Researcher: How does an antibody hold a mostly helical surface where charged and polar side chains lie among hydrophobic ones? That is the problem at this site on the flagellar protein FliT.

The target: MAMTTARAVLEGYAQLRQQVAIMLELARAGEWDALIERQAGYLQLADRLRQLDREVELDIDGAQRKAELLEAILADDLAIREQLVARRDELGQLMDSSRRQRDLHRSYGKQASSVVSGSDDFGQGIS

The starting Fv: VH: QITLKESGPTLVKPTQTLTLTCTVSGFSLTSDDVHWIRQPPGKALEWLGVIVSDGNTRYNAAFMSRLTITKDNSKNQVVLTMNNMDPVDTATYYCAREEKYKFYFDYWGQGTLVTVSS VL: DIQMTQSPSSLSASVGDRVTITCKASQDDNLFIAWYQQKPGKAPKLLIYDLVTRYTGVPDRFSGSGYGTDFTFTISSLQPEDIATYFCQQSFNDVSTFGQGTKLEIK

Backbone model:
């Protein structure tokens, strides 16, 4: 259907844009289970869109709109990653604080902290 | 500066055909889409239809049988024709611009009130 | 056949209050969502598009968000000039649909 080619591609990117915006709001609200549930649908949509996009050539206006949507999608994806890093760091701080409180109560021994810090030096690819 | 302005009769008798003209400035009808939207007094906005930059049209299914949108790119005019008017069609009629593929209405005309009564 | 159900139909709040308006879509899908402000006797004015993006010149106190079929428009600190009726709009399958509107008044 002629009306479905360019518009269908852009509607697909808009759906990704909406999904990643929803995922960002879930991440900011700490709704981690809901975020994980929505990610699967996001990845499936992205895969189908990648195939459709390969089959359709957008005109200049369509390509510009696609670029705007992709830029917004990337920005929200990066913001989600920042929320995940902040959550990881918060949990690490809570575990360190709990260990220090236990040290005050015990006087002599310190608990080994290697379990908590095991992934701190394994950076994601975030840099 | 981008503008849209609706013009046409403000009073129409039942069963007559309404013809409204949207005159646009500051953008080309070969680049952007023009939509018609109406609002009965004190009620919600109702989308009527669109004429796309390439000349294709889409209509709200509820109005499809009596609605036609045409345009003249060189005159910067988009024309709404609506047959068999009824008092329930009394509303303010707007035209609005959608930049191609934006999916929102960034510029609207000021609207024209059309009253349908005997 | 997507319906947009907007709530509340009217709302009264004080200057400085946080105001929240919701729209529900009849289907759980990923839609282009926009929010408009309309003052009496005037055409609607675009505030938010693509669910979350403020249109040019729109103050930071206006924002949009959503989850599932529930979409939210927020004014973080109500100003006297914000008295208006607010509408949500979606675009899906080449059709646009508007919510019924929320009339916002100052106490």
């Amino acid at each position: 259907m002629a009306m479905t080619t360019a518009r269908a591609v852009l509607e697909g990117y808009a759906q990704l844009r909406q999904q990643v915006a929803i995922m960002l709001e879930l991440a900011r609200a700490g709704e981690w289970d809901a975020l994980i549930e929505r990610q699967a649908g996001y990845l499936q949509l992205a895969d189908r869109l990648r195939q459709l996009d390969r089959e359709v050539e957008l005109d200049i206006d369509g390509a510009q709109r696609k670029a705007e949507l992709l830029e917004a999608i990337l920005a929200d994806d990066l913001a989600i990653r920042e929320q995940l890093v902040a959550r990881r760091d918060e949990l690490g701080q809570l575990m360190d604080s709990s260990r220090r409180q236990r040290d005050l109560h015990r006087s002599y021994g310190k608990q080994a902290s290697s379990v908590v810090s095991g992934s701190d030096d394994f950076g994601q690819g975030i840099s | 500066q981008i503008t849209l302005k609706e013009s046409g009769p403000t009073l129409v008798k039942p069963t007559q055909t309404l013809t409204l003209t949207c005159t646009v400035s500051g953008f080309s009808l070969t680049s952007d889409d023009v939509h018609w939207i109406r609002q009965p007094p004190g009620k919600a906005l109702e989308w009527l239809g669109v004429i796309v930059s390439d000349g294709n049209t889409r209509y709200n299914a509820a109005f499809m049988s009596r609605l036609t949108i045409t345009k003249d790119n060189s005159k910067n005019q988009v024309v709404l024709t609506m047959n068999n008017m009824d008092p329930v069609d009394t509303a303010t009629y707007y035209c609005a611009r959608e930049e191609k593929y934006k999916f929102y209405f960034d510029y609207w005309g000021q609207g024209t009130l059309v009253t349908v009564s005997s | 056949d997507i319906q947009m159900t907007q709530s509340p139909s009217s709302l009264s709040a004080s200057v400085g209050d946080r105001v929240t308006i919701t729209c529900k879509a009849s289907q759980d899908d990923n839609l282009f969502i926009a929010w408009y402000q309309q003052k009496p006797g005037k055409a609607p004015k675009l505030l938010i598009y693509d669910l979350v993006t403020r249109y040019t010149g729109v103050p930071d106190r206006f924002s949009g968000s959503g989850y599932g079929t529930d979409f939210t428009f927020t004014i973080s600190s109500l100003q006297p000039e914000d008295i208006a009726t607010y509408f949500c709009q979606q675009s899906f399958n080449d059709v646009s649909t508007f919510g019924q509107g929320t009339k916002l008044e100052i106490k």

Modeller: Every structure here, like every gain, loss or unchanged result, is a computational estimate rather than a measurement. Numbering is sequential along each chain. Binder residues are marked heavy or light, and all others belong to the target.

Researcher: Heavy Y101 rests against A6, L10, D61, G62 and R65, with a backbone hydrogen bond to R65. Does Y to R at heavy position 101 weaken binding?

Modeller: Yes, predicted binding is far weaker. The variant has no reliable pose, but arginine plausibly sacrifices aromatic packing and brings positive charge near R65.

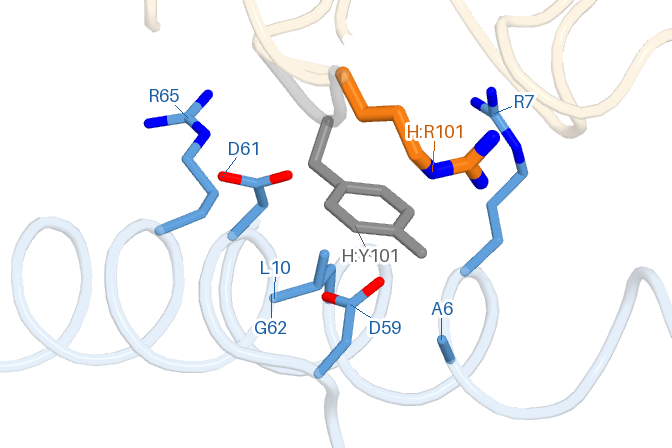
Y to R at heavy 101, overlaid on the earlier pose near L10, D61 and R65, with the old side chain gray, the new orange and target residues blue. Dashes in these pictures mark polar contacts in a single prediction; a bond that most other predictions lack is treated as absent in the text.

Researcher: Heavy K100 forms a salt bridge with D59. Does K to S at heavy position 100 cost any binding?

Modeller: Yes, modelled binding drops. The new pose is uncertain, though a short, neutral serine presumably cannot replace the charge pair.

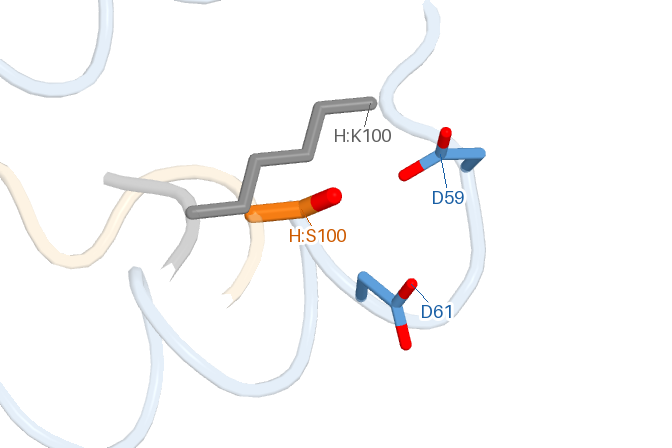
K to S at heavy 100, with target D59 and D61.

Researcher: Light N30 lies against Q15. Could you check whether N to I at light position 30 gives FliT a stronger partner?

Modeller: Yes, a stronger predicted partner, and it becomes the working design. Isoleucine makes no consistent target contact here, and light D94 loses its packing against R7, so the contacts leave the gain unexplained.

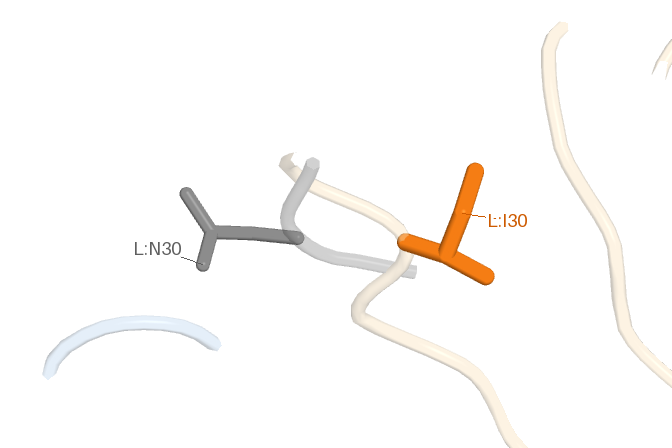
N to I at light 30, with the old binder overlaid on the new pose and no target residue close enough to draw.

Researcher: Heavy V52 has no steady hold on the target. True or false: V to W at heavy position 52 changes binding very little.

Modeller: False; computed binding improves, and the substitution is kept. Tryptophan lies against R7, which also gains a salt bridge with heavy E98 and packing from heavy Y101. Heavy F103 reaches E11, while light Y49 loses its hydrogen bond to E68 and light V52 leaves A21. The broad ring probably supports the arginine where valine falls short.

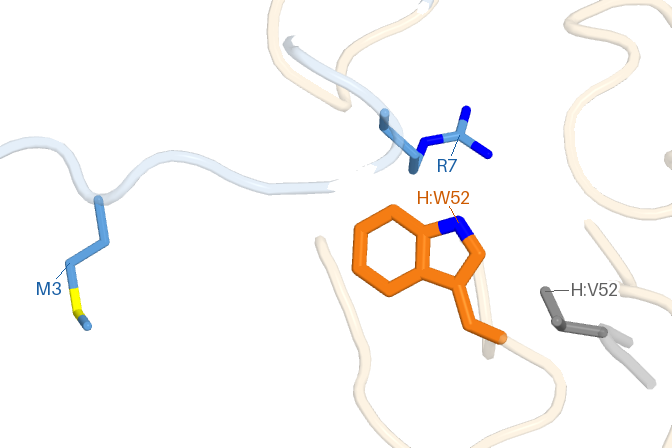
V to W at heavy 52, with target M3 and R7.

Researcher: Heavy F103 covers R7, L10 and E11. Does F to H at heavy position 103 make a weaker binder?

Modeller: Yes, much weaker in the prediction. Histidine only grazes R7 and E11, heavy Y101 leaves A6, and light F32 leaves L69. A smaller, polar ring seems a poor match for hydrophobic L10.

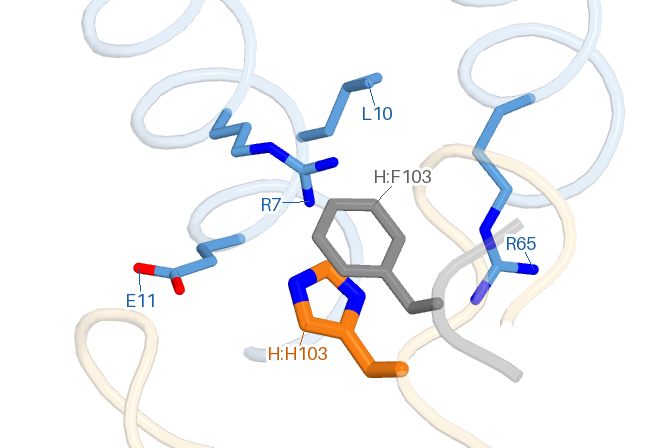
F to H at heavy 103, with target R7, L10, E11 and R65.

Researcher: Light F92 only brushes E11. Does F to L at light position 92 cost anything?

Modeller: No cost; predicted binding holds, and the working design keeps phenylalanine. Leucine also skims E11, and heavy W52 picks up T4. This side chain appears peripheral.

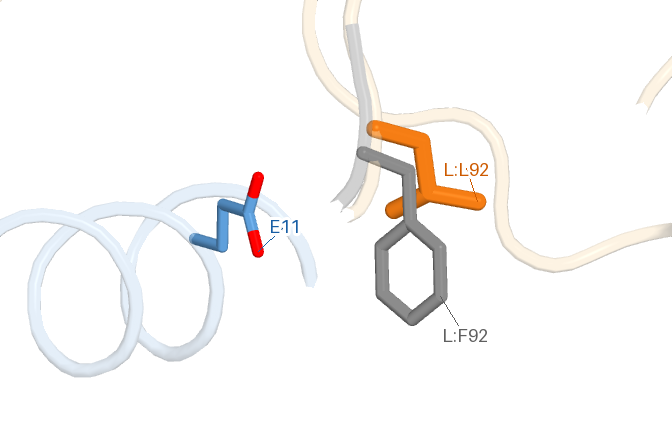
F to L at light 92, with target E11.

Researcher: Heavy E98 pairs with the charge of R7. Does E to Y at heavy position 98 give the target a stronger partner?

Modeller: No, it is expected to be a far weaker one. The complex cannot be placed with confidence, but losing the negative charge while adding bulk is a likely cause.

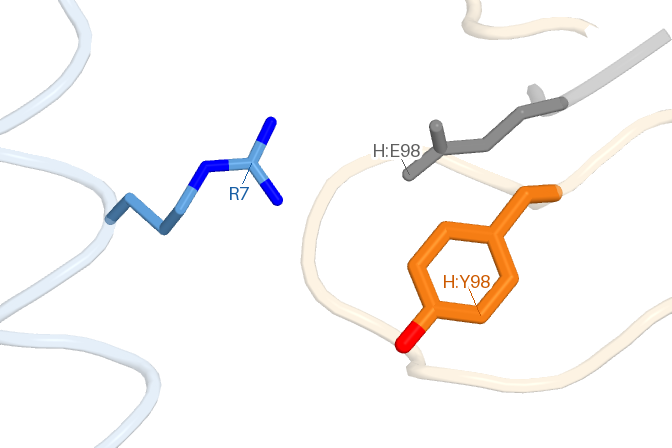
E to Y at heavy 98, with target R7.

Researcher: Light D50 makes a salt bridge with R65. True or false: D to N at light position 50 hardly alters binding.

Modeller: False; modelled binding deteriorates sharply. The pose shifts, and asparagine just grazes Q18. Heavy K102 loses its bonds to R65 and E68, and light F32 leaves L10, although heavy D33 gains a salt bridge with R7. Since asparagine nearly matches aspartate in shape, charge probably matters here.

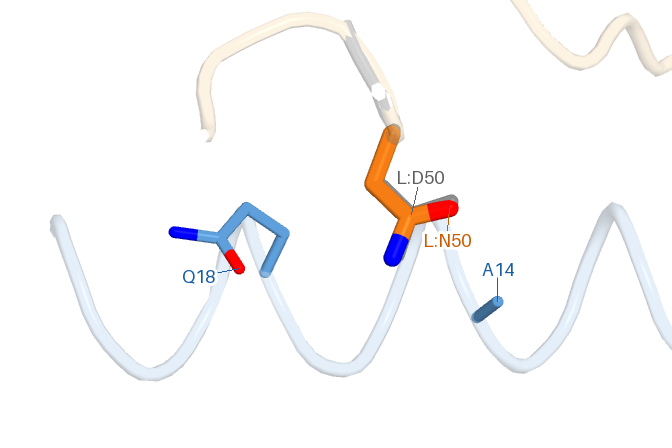
D to N at light 50, with the old binder overlaid on the new pose near target A14 and Q18.

Researcher: Does D to I at light position 50, replacing that same partner of R65, weaken the working design?

Modeller: Yes, computed binding is weaker. Isoleucine meets R17 and Q18, and the same heavy K102 and light F32 contacts disappear. Heavy D33 again pairs with R7, heavy Y101 hydrogen-bonds to D59, and light L51 reaches I22. These additions may soften the loss, but neither neutral residue replaces aspartate.

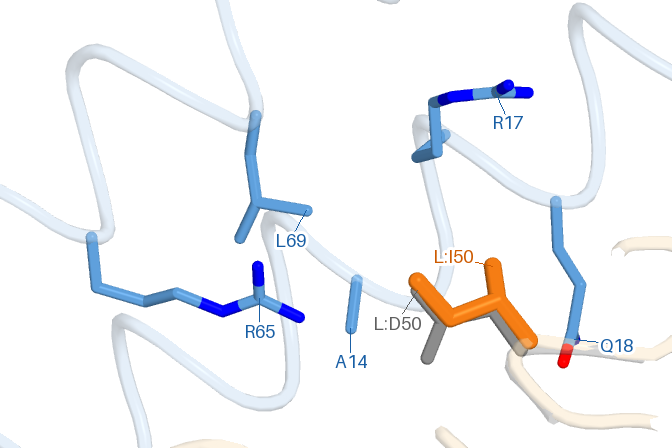
D to I at light 50, with the old binder overlaid on the new pose near target R17, Q18 and R65.

Researcher: Heavy K102 has a salt bridge with E68 and a backbone hydrogen bond to R65, whose positive charge lies close to its own. Does K to E at heavy position 102 cost binding?

Modeller: Yes, the predicted loss is large, and no dependable pose emerges. Repulsion from E68 may outweigh any attraction to R65.

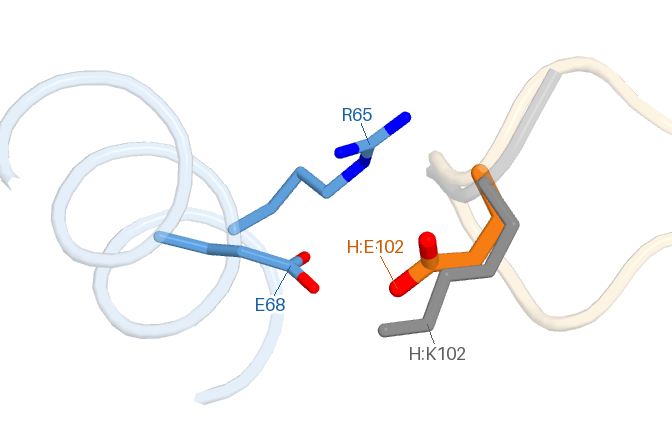
K to E at heavy 102, overlaid on the earlier pose near target R65 and E68.

Researcher: Light F32 sits against L10, E11, A14 and L69. Could you check whether F to I at light position 32 makes a stronger partner?

Modeller: Yes, far stronger as modelled, and it joins the working design. Isoleucine touches just E11 and A14, and the pose shifts. Heavy D33 pairs with R7, heavy R58 hydrogen-bonds to the M1 backbone, and heavy Y101 to D59. The smaller side chain may let the heavy chain settle better.

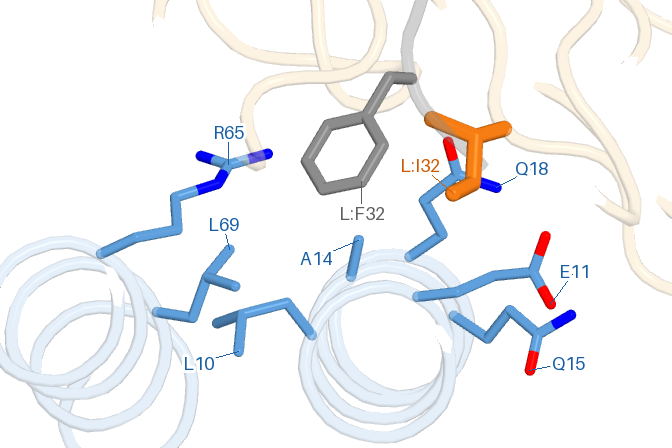
F to I at light 32, with target L10, E11, A14 and L69.

Researcher: True or false: R to Y at heavy position 58, replacing the arginine bonded to the M1 backbone, changes binding very little.

Modeller: True, by prediction, so arginine stays. Tyrosine finds no lasting contact, which suggests that this hydrogen bond contributes little.

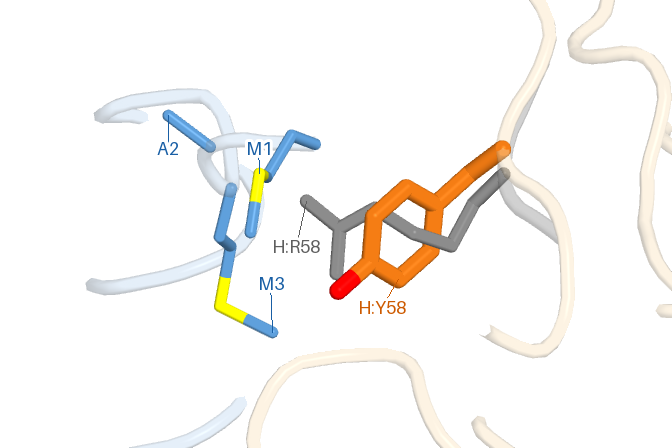
R to Y at heavy 58, with target M1, A2 and M3.

Researcher: Heavy W52 leans on R7. Does W to Y at heavy position 52 weaken the binder?

Modeller: No, computed binding is essentially unchanged, and tryptophan remains. Tyrosine also lies against R7, so either ring apparently supplies the surface that valine lacks.

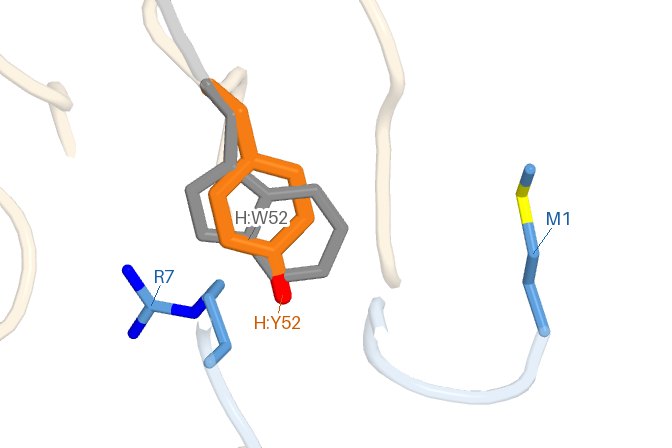
W to Y at heavy 52, with target M1 and R7.

Researcher: Light L51 contacts Q18 and I22, with a backbone hydrogen bond to Q18. Does L to N at light position 51 cost anything?

Modeller: Yes, much predicted binding is lost. Asparagine retains only the packing against Q18. Hydrogen bonds from heavy R58 to M1 and from the light I33 backbone to Q18 vanish, as does light Y67 packing against R38. A polar amide probably suits I22 poorly.

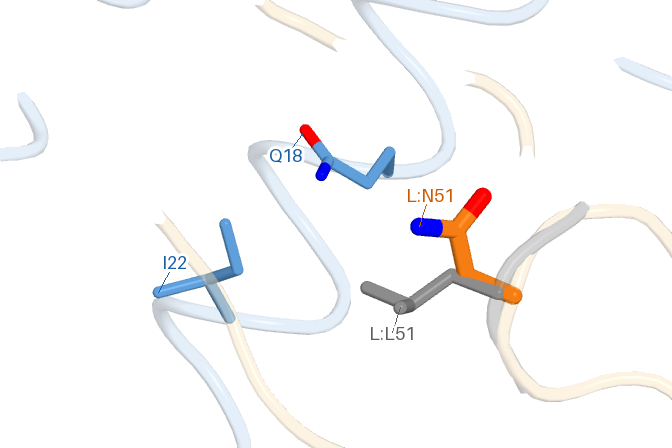
L to N at light 51, with target Q18 and I22.

Researcher: Which variant ranks highest overall?

Modeller: The one combining N to I at light 30, F to I at light 32 and V to W at heavy 52. It is predicted to bind far better than the start, with a confidently modelled interface in which light I30 now contacts Q15 and Q19.

Its sequence: VH: QITLKESGPTLVKPTQTLTLTCTVSGFSLTSDDVHWIRQPPGKALEWLGVIWSDGNTRYNAAFMSRLTITKDNSKNQVVLTMNNMDPVDTATYYCAREEKYKFYFDYWGQGTLVTVSS VL: DIQMTQSPSSLSASVGDRVTITCKASQDDILIIAWYQQKPGKAPKLLIYDLVTRYTGVPDRFSGSGYGTDFTFTISSLQPEDIATYFCQQSFNDVSTFGQGTKLEIK

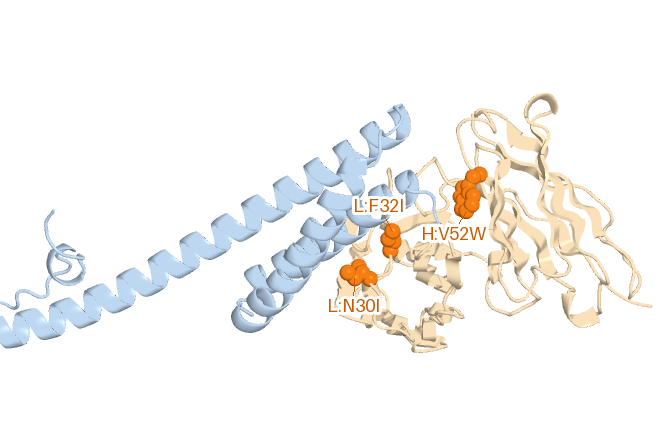
The whole final complex, target pale blue and binder pale orange, with side chains that differ from the start as orange spheres.

Researcher: What does this target want from a binder?

Modeller: The predictions favor aromatic heavy Y101 and heavy F103 over L10, and tryptophan or tyrosine at heavy 52 against R7. They also favor complementary charges, with heavy E98 facing R7, heavy K100 facing D59 and light D50 facing R65. Aliphatic side chains do best at light 30, 32 and 51, while heavy 58 and light 92 tolerate the substitutions tried. The predictions argue against neutralizing those charges, an acid at heavy 102, a bulky phenyl ring at light 32, and more polar replacements at heavy 101, heavy 103 or light 51.